The target is a GST N-terminal domain-containing protein from Stentor coeruleus.

Target sequence: MSDLTIYGNILSQPVRSVVEFCKLSNIQYTHKDLHPMKGEHLTEEYSKINPFQEIPAIVHDGYNVWESAAIVPYLADSYNVDNQWYPKDIKIRARINAYLHWHHQGVRAVITNYIRQKIAGPKFFGAPELTPETEAPLRAKLNEWFETFTWMLSETHYAARTQTATVADLFAFNEIECIYLLQVDISAYPAIKTWYDEIAAIPAVHEATAAAQEIIKAMMSS

Starting minibinder: SGELLEEVKELLEELKEDGKEEAKEEFKKEGRRAMVLIMMFGNSEWYDEFLRYFIKKIKEILQ

Computed backbone of the complex, before any changes:
């Protein structure tokens, strides 16, 4: 039995995607939370695992891998995974990998920037509050992404334009799931809403989402 | 990074010692809320930026 440790906090969307993939693929792991409030990600010890001190990272039989989009293919091949989530078919893998590379610079960047400008900046970094005029371009970028994602779903109902859900859908769901912080109603995008509800109902996804929401609830109510 | 975190901790104790316990508690609440967003969306640069901002704000109160 291989020894696998996943480093990261479940609040992190890419950490959830790696954990969900492992659960769906019956990959056994030890999950080690890093608590940024305690500075655990900044230790010399963690730097030896991931020199960029970002999450997630894994240690697999003494071998370190970071970047969630690199971790998933590494784990799939290491454990000889043969399932829908990252199948061996190279044409399907090409579609998944195209989504994962686009995802990083697409929805993740768009949502992260919007959250930064609207919420984190004014509350914690000393930036001015957005006005309707300064918020509008951020909302337009998000809506443009939703239109593109609707097109992506239109061929096969799934994020990588595959016949079944894959890790691309896990990555997309975990980013879209957090848009409630922006007061966005995805019901305006019926294809996204239908897809969202399907992915949310997958037990491994539901469990990881609920775990993160419990932590957010506890930390925000203090 | 780690040096910034230690400075924040020291300044929070200075607020308490200066009789500003209410301000200390309010910064701790804001810190928890910031950490949620940093853990969800942020990176080491957000973390450092937050800590620098906190240091500035605490020092303004201690003046």
């Amino acid at each position: 039995m291989s020894d696998l440790t996943i480093y990261g906090n479940i609040l992190s969307q890419p950490v959830r995607s790696v954990v969900e993939f492992c659960k769906l693929s019956n990959i056994q792991y030890t999950h080690k939370d890093l608590h940024p409030m305690k500075g655990e990600h900044l230790t010399e010890e963690y730097s030896k695992i991931n020199p960029f001190q970002e999450i997630p990272a894994i240690v697999h039989d003494g071998y370190n891998v970071w970047e969630s989009a690199a971790i998933v293919p590494y784990l799939a091949d290491s454990y000889n995974v043969d399932n829908q989530w990252y199948p061996k078919d190279i044409k399907i893998r090409a579609r998944i990998n195209a989504y994962l590379h686009w995802h990083h610079q697409g929805v993740r960047a768009v949502i992260t920037n919007y959250i930064r400008q609207k919420i984190a900046g004014p509350k914690f970094f000393g930036a001015p509050e957005l006005t309707p005029e300064t918020e509008a371009p951020l909302r337009a970028k998000l809506n443009e992404w939703f239109e593109t994602f609707t097109w992506m779903l239109s061929e096969t109902h799934y994020a990588a334009r595959t016949q079944t859900a894959t890790v691309a859908d896990l990555f997309a769901f975990n980013e879209i799931e957090c848009i409630y912080l922006l007061q966005v109603d995805i019901s305006a995008y019926p294809a996204i809403k239908t897809w969202y509800d399907e992915i949310a109902a997958i037990p491994a996804v539901h469990e990881a989402t609920a775990a993160a929401q419990e932590i957010i609830k506890a930390m925000m109510s203090s | 990074s780690g040096e910034l975190l230690e400075e924040v901790k020291e300044l929070l104790e200075e607020l308490k010692e200066d009789g500003k316990e209410e301000a200390k508690e309010e910064f701790k609440k804001e810190g928890r809320r910031a950490m949620v967003l940093i853990m969800m969306f942020g990176n080491s640069e957000w973390y450092d930026e937050f800590l620098r901002y906190f240091i500035k704000k605490i020092k303004e109160i201690l003046q």

All structures and binding outcomes here are computed predictions, so experiments might show something different.

## Variant 1: R33Q

The binder's R33, in helix 2, rests against target F124 and M220. Is the R33Q variant predicted to be the better binder?

Yes, it is predicted better and becomes the best design so far. Glutamine keeps both neighbours, while binder M39 loses target M219. These contacts do not explain the gain.

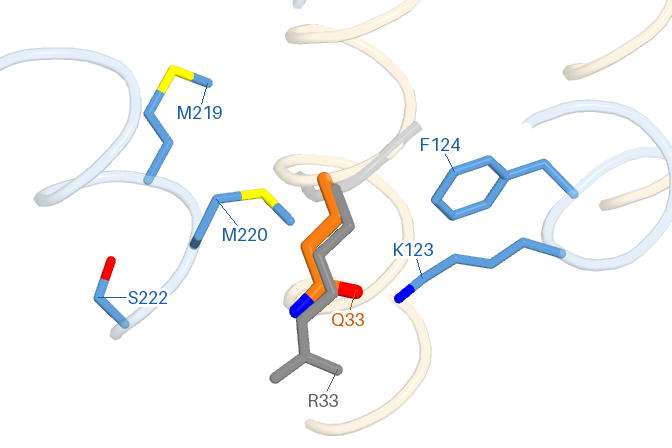
R33Q, with the old side chain gray, the new one orange, and target residues including F124 and M220 blue. In every panel, a dashed line is a polar contact in that particular model; the discussion ignores those that don't recur across predictions.

## Variant 2: L37F

Binder L37, in helix 2, touches target I119, A120 and F124. Does L37F cost anything in binding?

No, it gains predicted binding and is carried forward with R33Q. The ring keeps target I119 and F124, leaves A120 and reaches I115 and M220. It probably fills this hydrophobic patch better, although nearby binder residues lose some contacts.

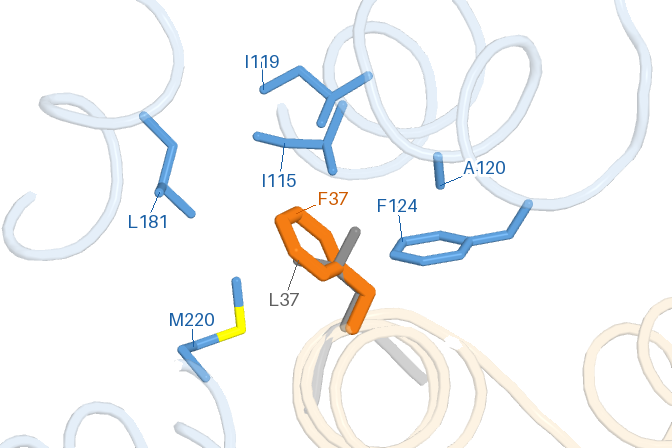
L37F among target I115, I119, A120, F124 and M220.

## Variant 3: Q33I

Binder Q33 touches target F124 and M220, and now also hydrogen-bonds to the M220 backbone. Is Q33I expected to increase affinity?

No, a decrease is expected, so Q33 stays. Isoleucine keeps both neighbours, but its side chain cannot form the hydrogen bond, which may contribute to the loss.

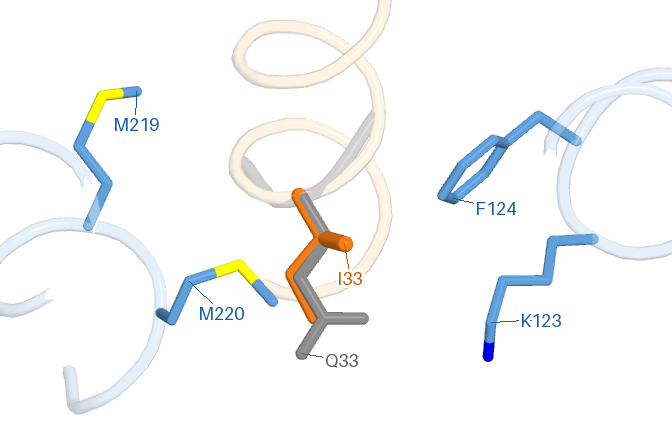
Q33I beside target K123, F124, M219 and M220.

## Variant 4: K24Y/Q33R

Binder K24, in helix 2, has no stable target contact, while Q33 meets target F124 and M220. Is K24Y/Q33R predicted to bind better?

No, it is predicted worse and is dropped. Y24 makes no lasting contact either. Arginine preserves glutamine's contacts, hydrogen bond included, and others appear elsewhere, so the contacts leave the decline unexplained.

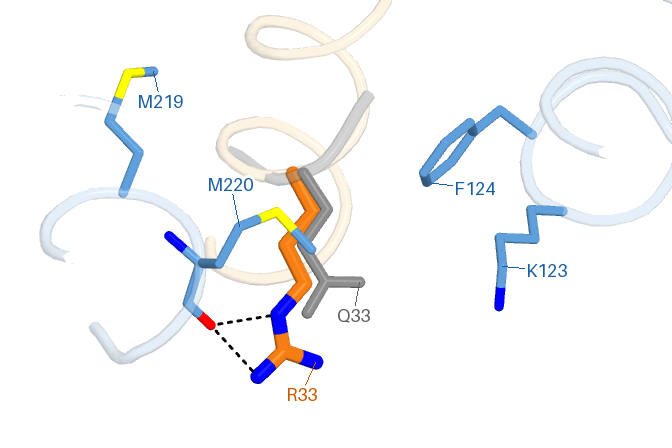
Q33R near target K123, F124, M219 and M220.

## Variant 5: Q33D/M35W

In helix 2, binder Q33 bonds to the target's M220 backbone, and binder M35 lies against target P36 and M37. Does Q33D/M35W cost any binding?

Yes, the predicted loss is large, and neither replacement is kept. D33 trades target M220 for M219, and W35 loses target M37. Aspartate may be too short or tryptophan too bulky, but their effects cannot be separated.

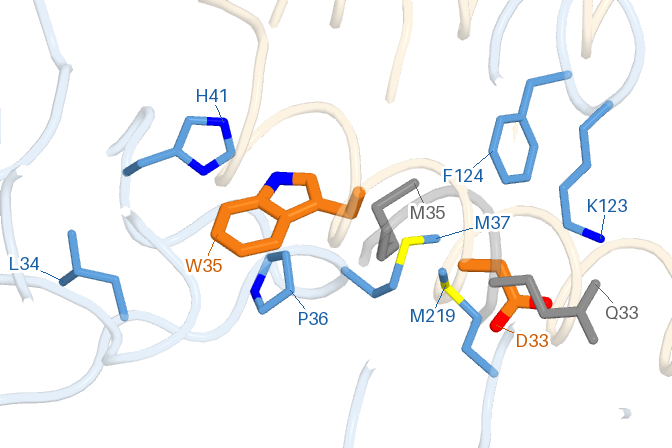
Q33D/M35W with target P36, M37, F124 and M219.

## Variant 6: K29R/F41L

In helix 2, binder K29 touches target S222, and binder F41 sits among target I115, C178 and L181. Is K29R/F41L expected to raise affinity?

No, a large decrease is expected, and the pair is discarded. R29 has no stable contact. L41 keeps target I115 but leaves C178 and L181 for T112 and R116, with a backbone hydrogen bond to target R108. Losing the ring's packing is a plausible cause, though K29R may share the blame.

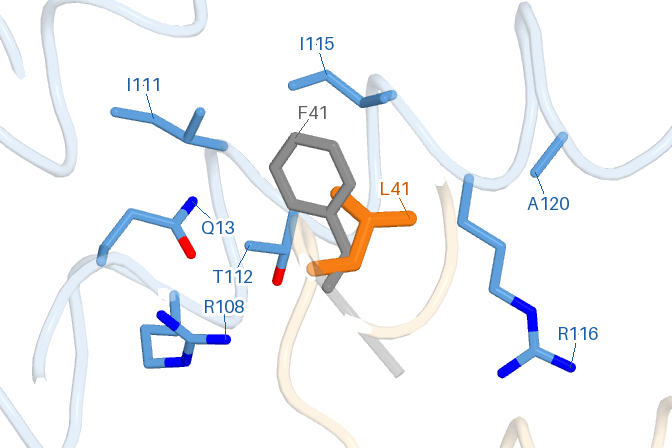
F41L near target R108, T112, I115 and R116.

## Variant 7: L5F

Binder L5, in helix 1, only grazes target M37 and K38. Is L5F predicted to make the better binder?

No, it is predicted comparable, so L5 remains. Phenylalanine settles against both residues, suggesting that extra contact at this edge is worth little.

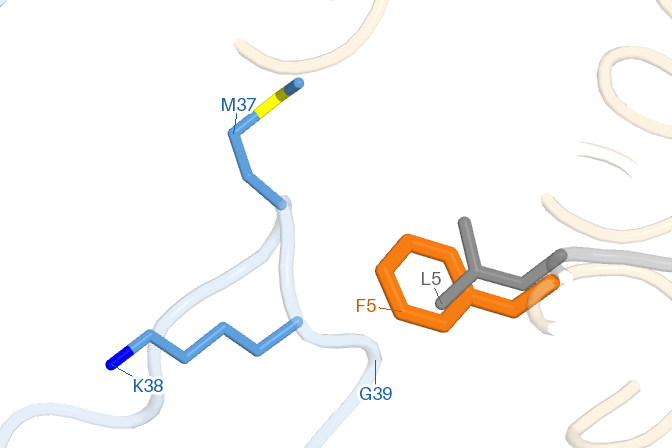
L5F beside target M37, K38 and G39.

## Variant 8: K24Y

Binder K24 has no steady partner on the target. Does K24Y alone cost anything?

No, predicted binding holds, though without a gain the replacement is not kept. Tyrosine also finds no partner. This points to Q33R as the likely cause of the loss in variant 4, in agreement with variant 1.

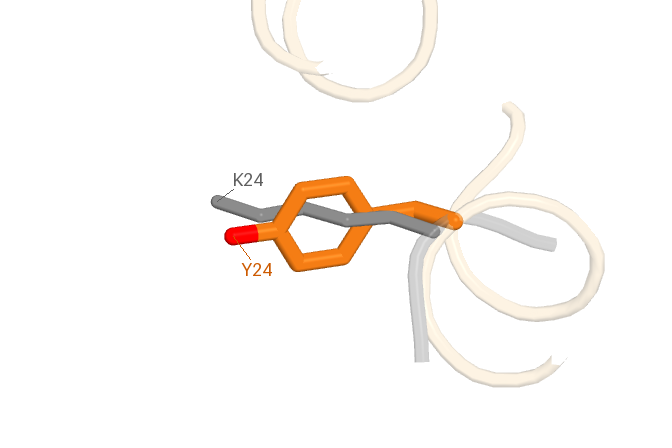
K24Y, with no target residue close enough to draw.

## Variant 9: A34S

Binder A34, in helix 2, lies against target F124. Is A34S expected to increase affinity?

No, a large drop is expected, so alanine stays. Serine still touches target F124. Its hydroxyl probably gives up water beside the nonpolar ring without finding a hydrogen-bond partner in return.

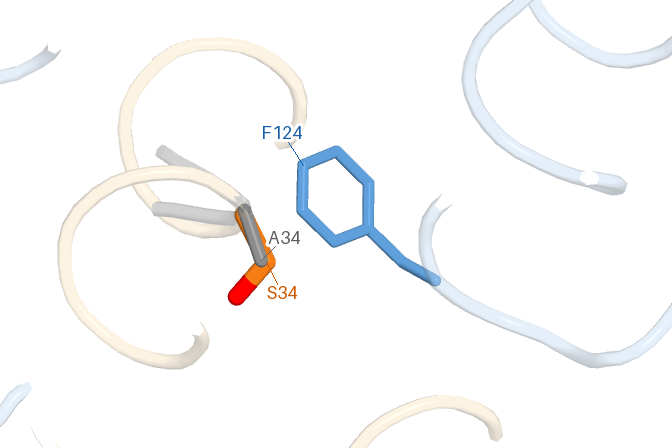
A34S next to target F124.

## Variant 10: Q33N/M39E

Binder Q33 meets target F124 and M220, while binder M39, in helix 2, contacts target N9, L11 and P36. Is Q33N/M39E predicted to be the better binder?

No, it is predicted far worse and is set aside. The shorter N33 trades target M220 and its hydrogen bond for M219, and E39 loses target N9. A charge against nonpolar L11 and P36 on the target may be costly, but neither replacement is tested alone.

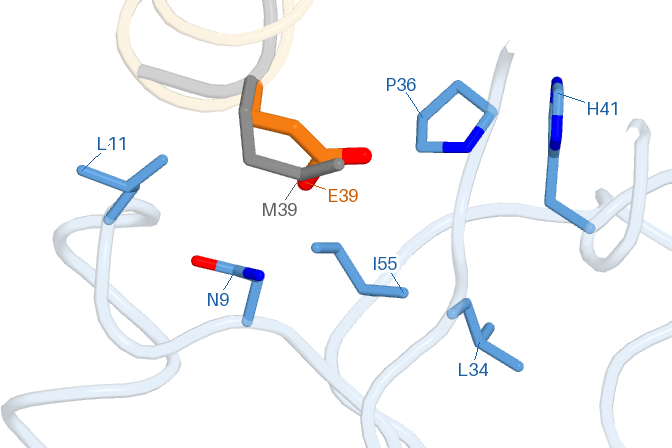
M39E among target N9, L11, P36 and H41.

## Variant 11: M39T/M40N

Binder M39 touches target N9, L11 and P36, and its neighbour M40 touches target L11 and I216. Does M39T/M40N cost any binding?

Yes, predicted binding falls, and both methionines stay. T39 loses target N9, while N40 keeps its neighbours and gains a backbone hydrogen bond to target Q13. Binder Q33 also parts from target M220. The shorter, polar pair may fill this surface less well.

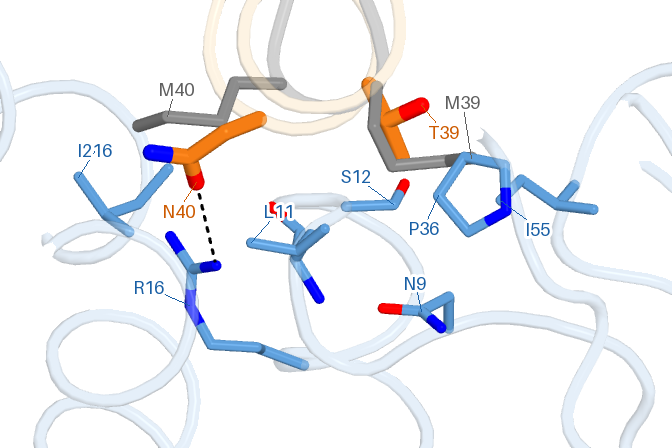
M39T/M40N with target N9, L11, P36 and I216.

## Variant 12: Q33W

Binder Q33 combines contact with target F124 and M220 with a hydrogen bond to the latter's backbone. Is Q33W expected to raise affinity?

No, a decrease is expected, and glutamine remains. Tryptophan retains only the packing against target M220, which binder V36 loses. The large ring probably fits this site poorly.

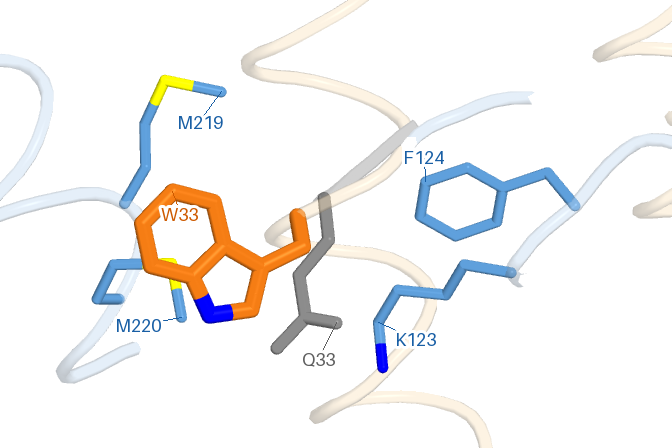
Q33W beside target K123, F124, M219 and M220.

## Variant 13: V36K

Binder V36, in helix 2, nestles against target M219 and M220. Is V36K predicted to bind better?

No, it is predicted far worse, so valine stays. Lysine meets target L11 and M37 instead, and binder Q33 loses its hold on target M220. A long, charged side chain seems ill suited to the hydrophobic patch that valine covers.

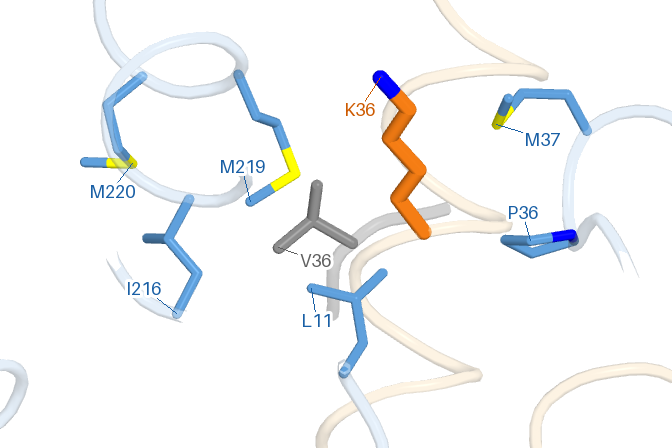
V36K with target L11, M37, M219 and M220.

## Variant 14: M40K

Binder M40 rests on target L11 and I216. Does M40K cost anything in binding?

No, modelled binding holds, and the best design so far is unchanged. Lysine keeps both contacts and hydrogen-bonds to target Q13 and the L11 backbone. Those gains may be offset by the like charge of nearby target R16 and by the contacts lost at target M220.

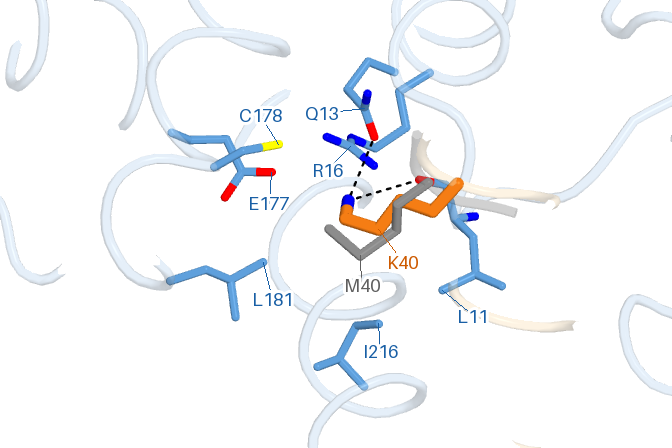
M40K among target L11, Q13, R16 and I216.

## Variant 15: F41Y

Binder F41 contacts target I115, C178 and L181. Is F41Y expected to increase affinity?

No, a decrease is expected, and F41 stays. Tyrosine keeps the same neighbours, but its hydroxyl may be unwelcome in so nonpolar a site. Contacts also shift elsewhere, including the loss of binder Q33's hydrogen bond to target M220.

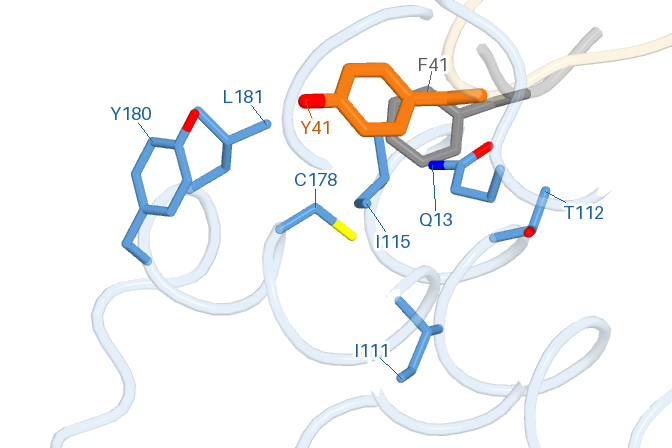
F41Y among target I115, C178 and L181.

## Variant 16: E30L/S44K

Binder E30, in helix 2, touches target F124, while binder S44, in helix 3, just brushes target L42. Is E30L/S44K predicted to be the better binder?

Yes, it is predicted better, and both replacements are kept. L30 lies against target F124, K44 against target L42, and binder Q33 gains a hydrogen bond to target K123. Leucine probably suits the ring better than glutamate does, and lysine reaches farther than serine, but neither can be credited alone.

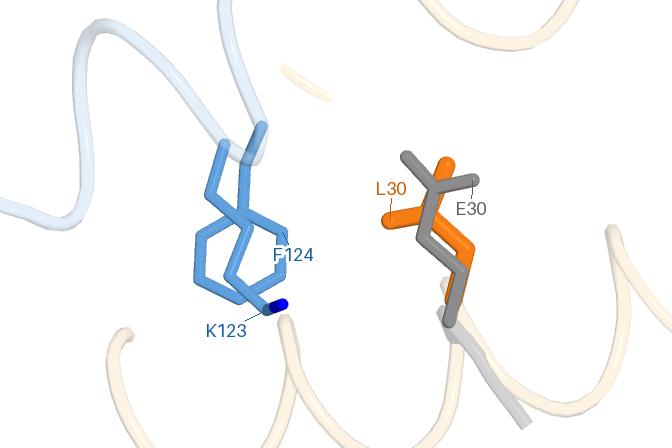
E30L beside target K123 and F124.

## What this target wants

The overall best design carries E30L/R33Q/L37F/S44K and is predicted to bind far better than the start, with a confidently modelled interface.

Final sequence: SGELLEEVKELLEELKEDGKEEAKEEFKKLGRQAMVFIMMFGNKEWYDEFLRYFIKKIKEILQ

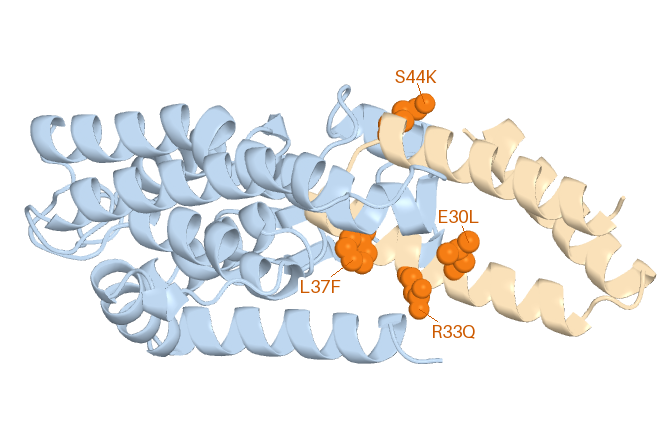
The final complex, with the target pale blue, the binder pale orange and the side chains changed from the start as orange spheres.

The predictions favor a mostly hydrophobic face on binder helix 2. L30, a small nonpolar A34 and an aromatic F37 gather around target F124. V36 covers target M219, M35 and M39 meet target P36, and phenylalanine at 41 fits target I115, C178 and L181. At binder position 33, glutamine is the best residue tried, apparently combining suitable length with hydrogen bonding.

In helix 3, binder K44 meets target L42. Binder W46, F50 and Y53 surround target F125, and binder E49 forms a salt bridge with target R116, though no variant tests these aromatic residues or E49.

The predictions argue against a hydroxyl at binder position 34 or 41 and lysine at 36. Less certainly, since the evidence comes from paired replacements, they disfavor tryptophan at 35, polar residues at 39 and leucine at 41. Position 40 tolerates lysine in place of methionine, while aromatic replacements at 5 and 24 bring no predicted gain.